The target was an archaeal HicB family antitoxin from a type II toxin-antitoxin system.

Target sequence: MSDGDPTERSSTDPDLPAGWTVWNDEPEGRRILAYRPDVFDGDEFPPACMPTLYVAAGAPNRPASEAEYGTTRVWRVEFFLEPEVELVPARTYDTREEAVAGARELAAEFARGELDYRGAYQVPREEYFDELDELTGE

Starting nanobody (VHH) sequence: QVQLVQSGGGLVQAGGSLRLSCAASVRSLYGFMVGWYRQAPGKQRELVADIFGSRYAEYADSGKGRFTISRDNAKNTVYLQMNRLKPEDTAVYYCHADSIASDELGAWGQGTQVTVSS

The predicted pose of the binder on its target:
């Protein structure tokens, strides 16, 4: 990633739960997981609806400061259904390894149908929820 | 296919500021990673900053604390605000947009020259 070329394309990671792929994985940096990009490709459902896990250092949605990097290494996991809709509150970890494992745990919970995506919305998205019901679970 | 049109470069004295713009020919930038890269003569292209969605911005060390990436959802436009510019920031700056759901390579803007004089 850091060689000046665009980010590597997504790949399959056999250690991830079914449906999840690694879209971006920077050595010792950010990691982005995408759920079923083959479904959320713009045909029936837009890419903006693709469930996504975001692992990065620093506080959510803020530029990291040198003080934050120099005094506290906080790693965060964010899970959103759309860029503006978080499925669970952001979780923080002391190390990248712990954050990556936490993201894998959330990915697994989601794939098993254990997370309440209806509760993340103030208005109904019934066609979307029906699709998620079909994609997740046993 | 996404088309990206850049504007906002030019010549500026050291210590000055510039704002680069990258307008995308899409209905929405949701689901895109949009980034700014730069390439100085004789050097490899390097990432400057990128933003995913509306809020997840990351910065390369070279511009950290001086550069801010942001986006305007109503205009489908991403900005790079560059403050306290140094001669070392002289380069051609490119925007790049990549859809998280697409297999295809992302799209590049046409490039804009930024020249910082001492």
């Amino acid at each position: 990633m850091s060689d000046g070329d665009p980010t590597e394309r997504s790949s399959t990671d056999p250690d991830l739960p079914a449906g999840w792929t690694v879209w971006n994985d920077e050595p010792e940096g950010r990691r982005i997981l995408a759920y079923r990009p083959d479904v959320f490709d713009g045909d029936e459902f837009p890419p903006a609806c693709m469930p996504t896990l975001y692992v990065a250092a620093g506080a959510p949605n803020r530029p990291a400061s040198e003080a934050e990097y120099g005094t506290t290494r906080v790693w965060r996991v964010e899970f959103f259904l759309e860029p503006e809709v978080e499925l669970v509150p952001a979780r923080t970890y002391d190390t990248r390894e712990e954050a990556v494992a936490g993201a894998r745990e959330l990915a697994a919970e989601f794939a098993r149908g254990e997370l309440d995506y209806r509760g993340a919305y103030q208005v109904p998205r019934e066609e979307y929820f029906d699709e998620l019901d079909e994609l997740t679970g046993e | 296919q996404v088309q990206l049109v850049q504007s906002g470069g030019g010549l500026v004295q050291a210590g000055g500021s510039l704002r680069l713009s990258c307008a995308a020919s899409v209905r929405s930038l949701y689901g895109f990673m949009v980034g700014w890269y730069r390439q100085a003569p004789g050097k490899q292209r390097e990432l400057v900053a990128d933003i995913f969605g509306s809020r997840y911005a990351e910065y390369a060390d070279s511009g950290k604390g001086r550069f801010t990436i942001s986006r305007d959802n109503a205009k489908n436009t991403v900005y790079l605000q560059m403050n306290r510019l140094k001669p070392e920031d002289t380069a051609v700056y490119y925007c790049h947009a990549d859809s998280i759901a697409s297999d295809e390579l992302g799209a590049w803007g046409q490039g804009t020259q930024v020249t910082v004089s001492s």

Nothing here was measured at the bench: all structures and effects on binding are a model's predictions.

## Variant 1: M33W/Y56I

The binder mutations M33W/Y56I (numbered sequentially along the chain) scored far below the starting design. Originally, M33 in CDR1 lay against target W23 and R30, while Y56 in CDR2 met target Y54, E78 and F80 and hydrogen-bonded to E78. The variant could not be placed reliably on the target, and neither mutation could be blamed individually. The starting sequence remained the working design.

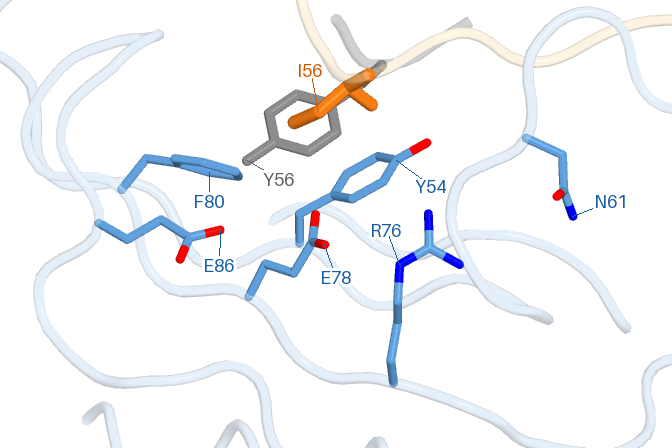
Y56I near target Y54, E78 and F80, with the old side chain gray, the new one orange and target residues blue. Here and below, any dashes link polar atoms that lie close in one sampled model; the description keeps to bonds found in a majority of the models.

## Variant 2: Y56H

Y56H was predicted to be beneficial and was carried into the working design. Histidine preserved tyrosine's contacts with target Y54, E78 and F80, including the hydrogen bond to E78. A smaller polar ring may suit this partly aromatic, partly acidic patch, although the unchanged contacts did not explain the gain.

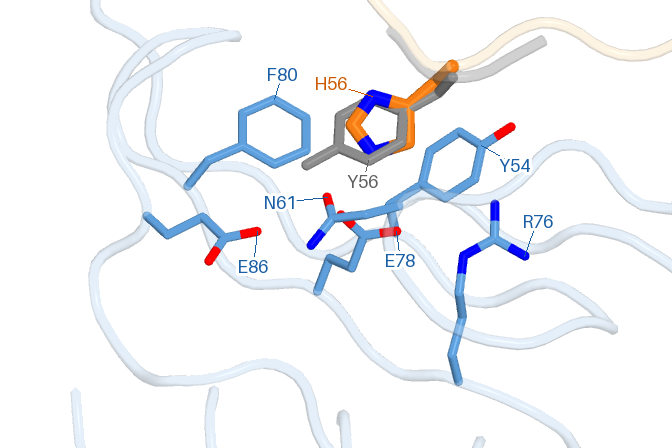
Y56H beside target Y54, E78 and F80.

## Variant 3: S99A

Predicted binding was weaker with S99A in CDR3. Serine had made a backbone hydrogen bond with target W23, whereas alanine only grazed that residue. Because alanine has the same backbone groups, the serine hydroxyl may have acted indirectly, by shaping the loop.

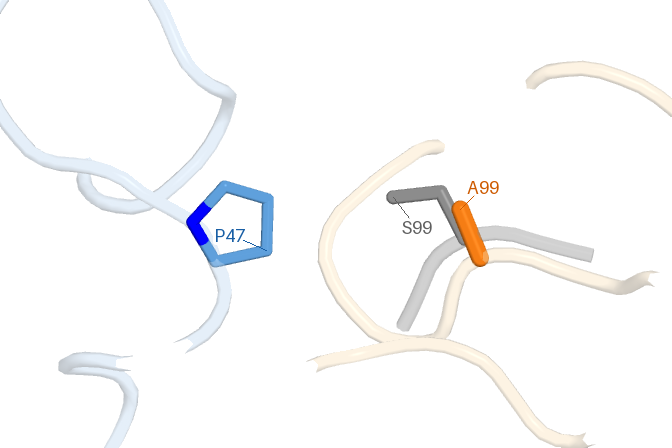
S99A near target P47.

## Variant 4: M33L/D98A

M33L/D98A came out ahead in the prediction, and both mutations joined Y56H in the working design. Leucine kept methionine's contacts with target W23 and R30. In CDR3, A98 still touched target W23 but gave up aspartate's salt bridge to target R9, while binder framework residue R45 gained one to target D5. A salt bridge does not always repay the cost of stripping water from its charges, which may explain why the loss was affordable. This variant alone could not separate the two mutations.

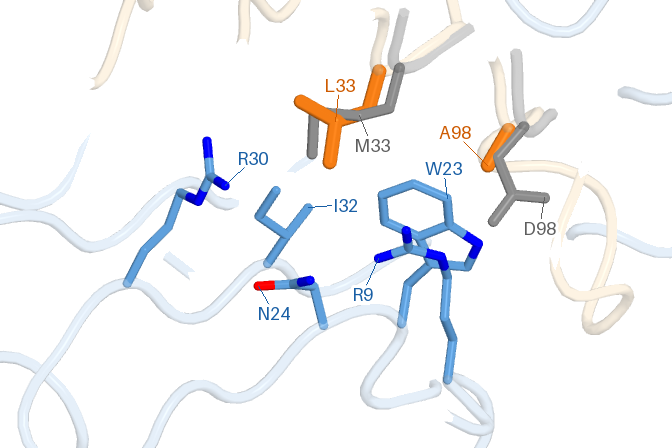
M33L/D98A with target R9, W23 and R30.

## Variant 5: Y30F/G31P

The CDR1 pair Y30F/G31P was expected to hurt badly. F30 retained tyrosine's contacts with target A48 and P83. P31 pressed against target P47, where glycine had only brushed P47, A48 and P83. The binder shifted, losing the R45 salt bridge and the contacts of I100 with target T52 and A101 with target D41. Proline may have restricted the loop, but its effect was not isolated.

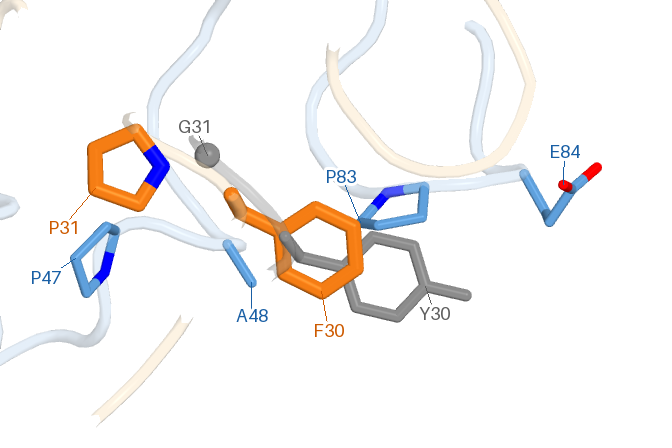
Y30F/G31P facing target P47, A48 and P83.

## Variant 6: G31I

G31I scored far below the working design. Isoleucine replaced glycine's light contacts without finding a stable partner. Binder F52 gained target I32, but CDR3 lost packing against target T52 and P47, along with the backbone hydrogen bond between S102 and target W23. A branched side chain in CDR1 may have disturbed the neighboring loop.

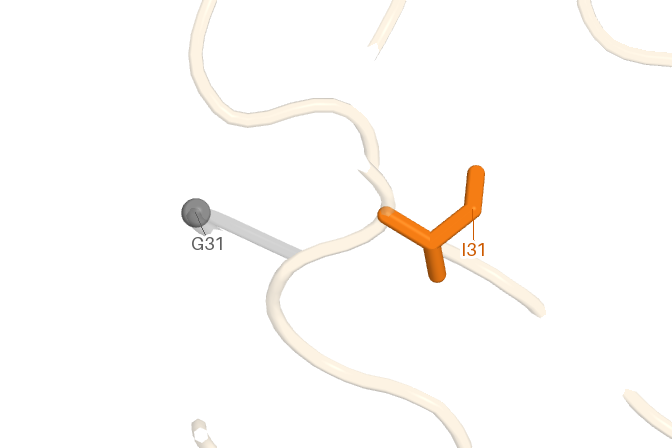
G31I with the old binder overlaid on the new pose and no target residue near enough to draw.

## Variant 7: L33I/A98H

With L33I/A98H, predicted binding was much weaker. Leucine had rested on target W23 and R30, but isoleucine only skimmed W23 and I32. H98, like alanine, touched target W23. The binder moved, separating R45 from target D5, H56 from target E78 and I100 from target A34. Either branching near the backbone at 33 or added bulk at 98 could have spoiled the fit.

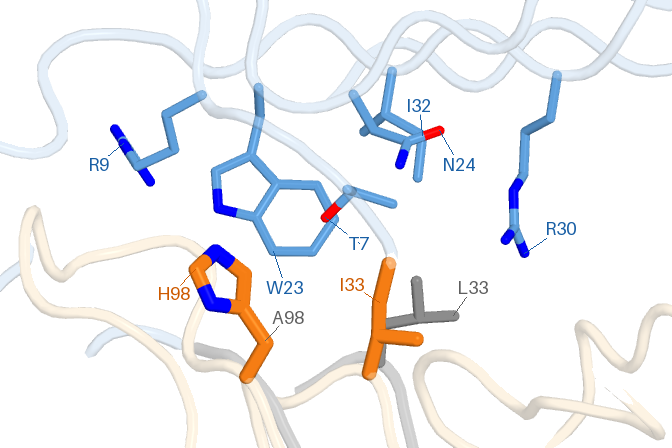
L33I/A98H around target W23, R30 and I32.

## Variant 8: Y30E/S99Y

Y30E/S99Y was predicted to be strongly deleterious. Glutamate exchanged tyrosine's packing against target A48 and P83 for glancing contact with P47 and A48. Y99 lost the backbone hydrogen bond to target W23 and only brushed W23 and D41. As the binder shifted, contacts with target D5, T52 and D41 were lost elsewhere. A charge facing nonpolar residues and a bulky ring in CDR3 were both plausible causes.

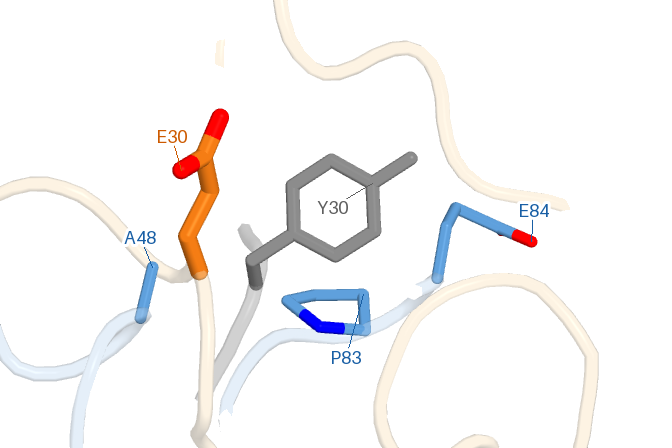
Y30E near target A48, P83 and E84.

## Variant 9: D50E

D50E in CDR2 came out far behind in the prediction. Both acids formed a salt bridge with target R30 and sat near the like charge of target E26. The binder's R45 lost its bridge to target D5, but the local contacts did not explain so large a drop. Preserving the charge was not enough, suggesting that side-chain length mattered.

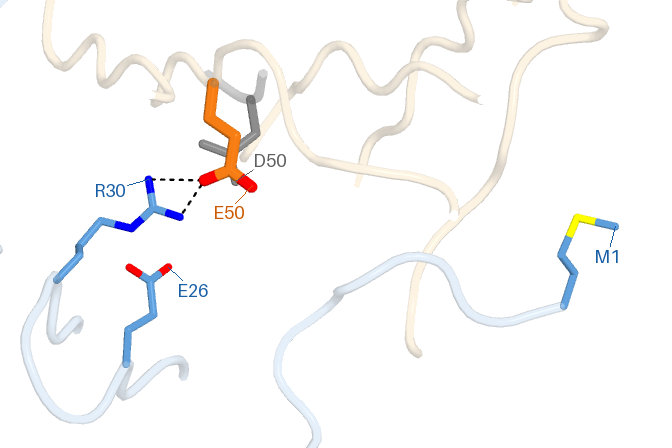
D50E with target M1, E26 and R30.

## Variant 10: D50M/Y59F

Predicted binding fell sharply with D50M/Y59F, and no dependable arrangement of the complex emerged. Binder D50 had paired with target R30, and Y59, also in CDR2, had leaned on target P63. Methionine cannot form a salt bridge, making it the likelier culprit, but removal of the tyrosine hydroxyl was not tested separately.

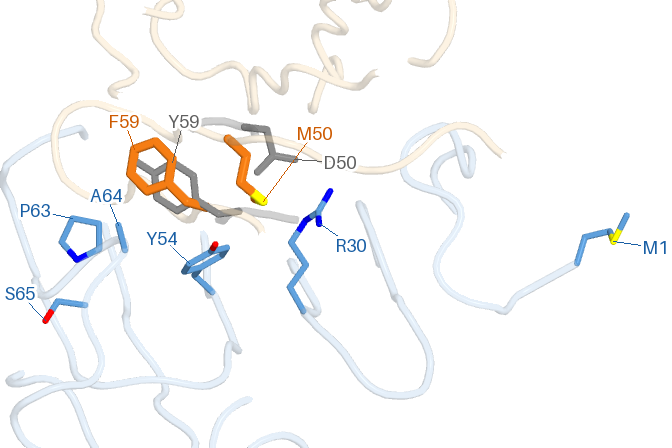
D50M/Y59F near target R30, Y54 and P63.

## Variant 11: I100Y

I100Y was expected to hurt considerably. This CDR3 isoleucine had nestled among target W23, A34, M50 and T52, whereas tyrosine met S10, W23 and P37. The repositioned binder brought F52 onto target W23 but lost the contacts of Y37 with target P6, R45 with target D5 and A98 with target W23. The largely hydrophobic site probably could not accommodate a longer, hydroxyl-tipped ring.

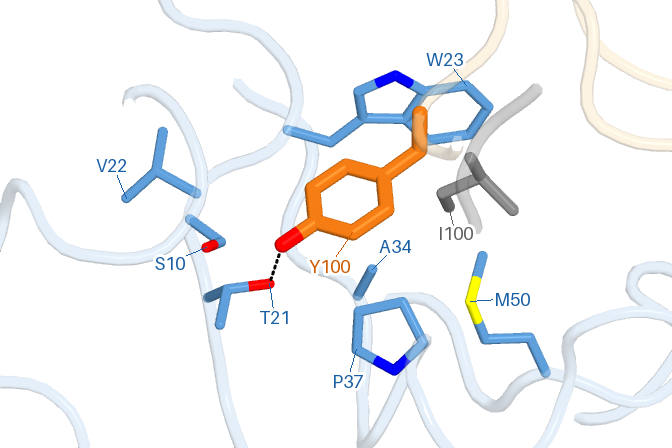
I100Y among target S10, W23, A34, P37 and M50.

## Variant 12: A98D

The reversion A98D scored below the working design. Aspartate kept the contact with target W23 and restored the salt bridge to target R9. However, binder R45 lost target D5, I100 lost target T52, and S102 lost its backbone hydrogen bond to target W23. With L33 held constant, this comparison showed that alanine at 98 was itself favored, perhaps because it let CDR3 settle more closely.

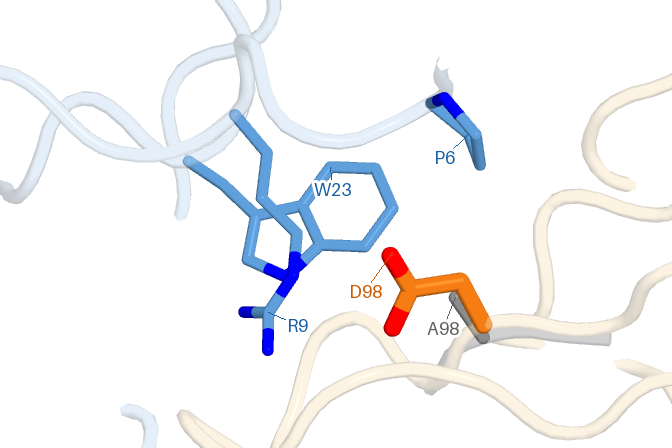
A98D beside target P6, R9 and W23.

## Variant 13: F52Y/S99E

F52Y/S99E was predicted to be deleterious. In CDR2, F52 had lain against target Y54 and F80, while Y52 met F80 and P83. E99 touched target P47 instead of hydrogen-bonding to target W23. The binder shifted and gained hydrogen bonds to target E82 and E84, but R45 and H96 lost their respective contacts with target D5 and P6. The gains apparently did not offset the losses, and neither mutation was isolated.

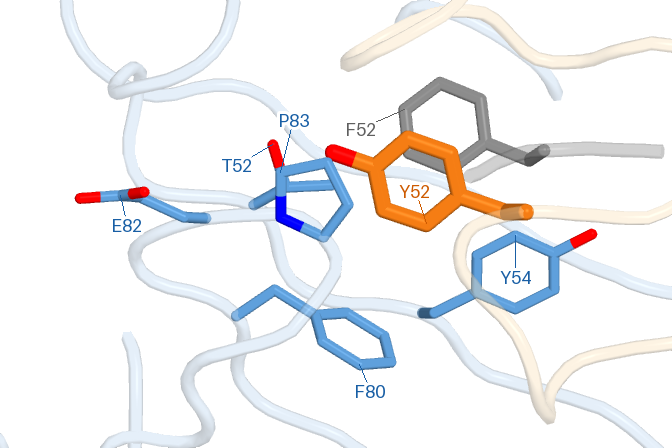
F52Y near target Y54, F80 and P83.

## Variant 14: S99G

Predicted binding was far weaker with S99G. Glycine lost serine's backbone hydrogen bond and scarcely reached target W23. The binder moved and found new contacts, but lost the R45 salt bridge, the S54 hydrogen bond to target E84 and the A98 contact with target W23. Every variant replacing S99 had lost its backbone bond, suggesting that serine supported a particular loop shape.

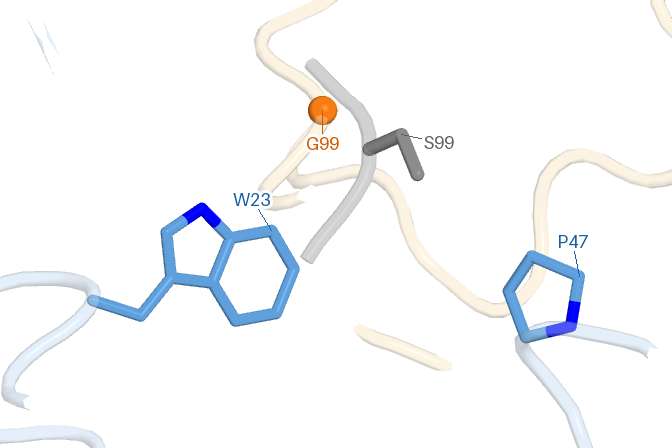
S99G with target W23 and P47.

## Variant 15: G31Y

G31Y finished far behind in the prediction. Where glycine had hardly engaged the target, tyrosine contacted P47, A48, M50, F80 and P83 and hydrogen-bonded to target T52 and the M50 backbone. Meanwhile, binder I100 lost target T52, A101 lost target D41 and the R45 bridge disappeared. As with isoleucine and proline here, a side chain seemed to come at the expense of CDR3's fit.

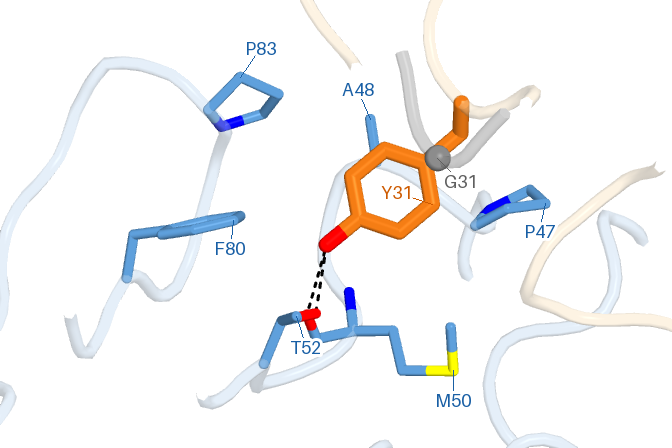
G31Y among target P47, M50, T52, F80 and P83.

## Variant 16: D50Q

D50Q scored far below the working design and yielded no reliable binding geometry. Neutral glutamine would avoid repulsion from target E26 but could not replace aspartate's salt bridge to target R30. Together with D50E, this suggested that the position needed both a negative charge and a short side chain.

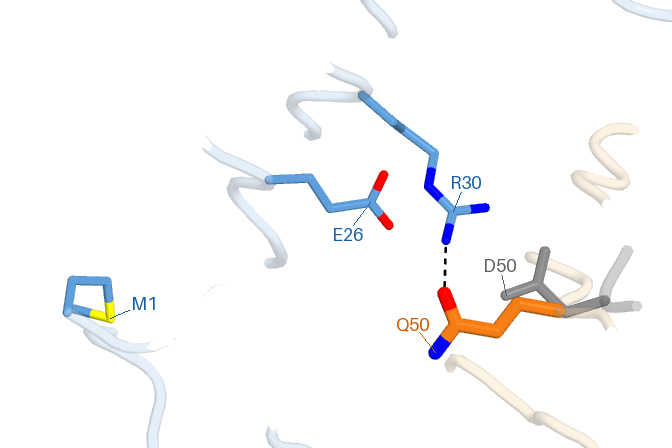
D50Q near target M1, E26 and R30.

## Variant 17: E58W

E58W in CDR2 was predicted to be highly deleterious. Glutamate had touched target M1 and R30, and tryptophan kept only R30. Binder R84 gained a salt bridge to target E66, while R45 lost its bridge to target D5. A large neutral ring was probably a poorer neighbor for target R30 than an acid.

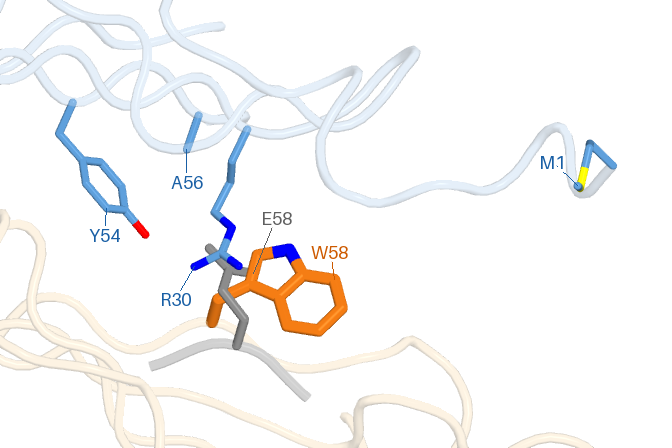
E58W beside target M1, R30 and Y54.

## Variant 18: Y30T/L33F

Y30T/L33F was expected to hurt severely. Threonine hardly reached target A48 and P83, which tyrosine had covered. F33 kept target W23 but traded R30 for I32 and Y54. The binder shifted, pulling Y37 from target P6, R45 from target D5 and F52 from target Y54. Too little bulk at 30, too much at 33, or both may have been responsible.

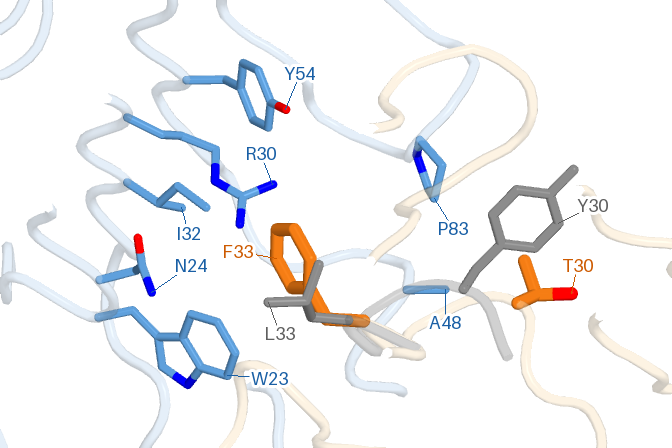
Y30T/L33F with target W23, R30, I32, A48, Y54 and P83.

## The final design and what the predictions favored

The best design carried M33L/Y56H/D98A. It scored far above the starting nanobody, with moderate confidence in its predicted interface.

Final sequence: QVQLVQSGGGLVQAGGSLRLSCAASVRSLYGFLVGWYRQAPGKQRELVADIFGSRHAEYADSGKGRFTISRDNAKNTVYLQMNRLKPEDTAVYYCHAASIASDELGAWGQGTQVTVSS

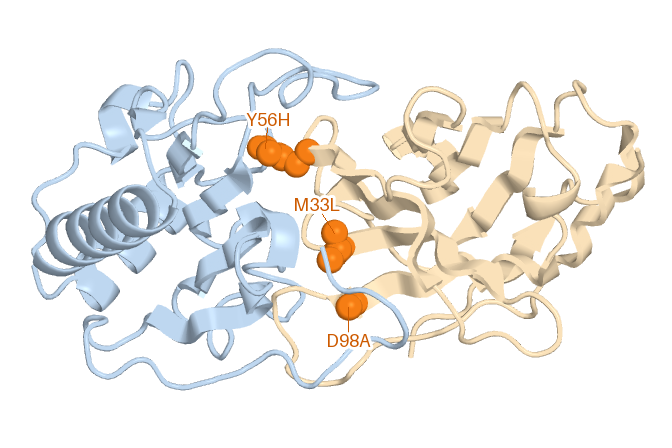
The final complex, with the target pale blue, the binder pale orange and the M33L/Y56H/D98A side chains as orange spheres.

The predictions favored compact nonpolar side chains around target W23: binder L33, A98 and I100, the last also reaching target A34, M50 and T52. Binder S99 and S102 added backbone hydrogen bonds to that tryptophan. Serine at 99 and glycine at 31 appeared to preserve this fit, since every variant replacing either fell behind. Alanine beat aspartate at 98, whereas leucine's own advantage over methionine at 33 remained unresolved.

Near target R30, the favored binder residues were acidic, with aspartate specifically at 50 and glutamate at 58. Target Y54 and F80 were best met by the rings of F52 and H56, with histidine also hydrogen-bonding to target E78. Binder R55 paired with target E78 and E86, and Y30 covered target A48 and P83. Framework residues Y37, R45, L47 and W108 engaged the target's N-terminal segment, although neither they nor R55 were varied.

The predictions argued against lengthening or neutralizing binder D50 and against bulky rings at 31, 58 and 100. Paired mutations suggested similar caution about rings at 33, 98 and 99. Overall, they favored keeping the whole interface seated over adding contacts at any one position.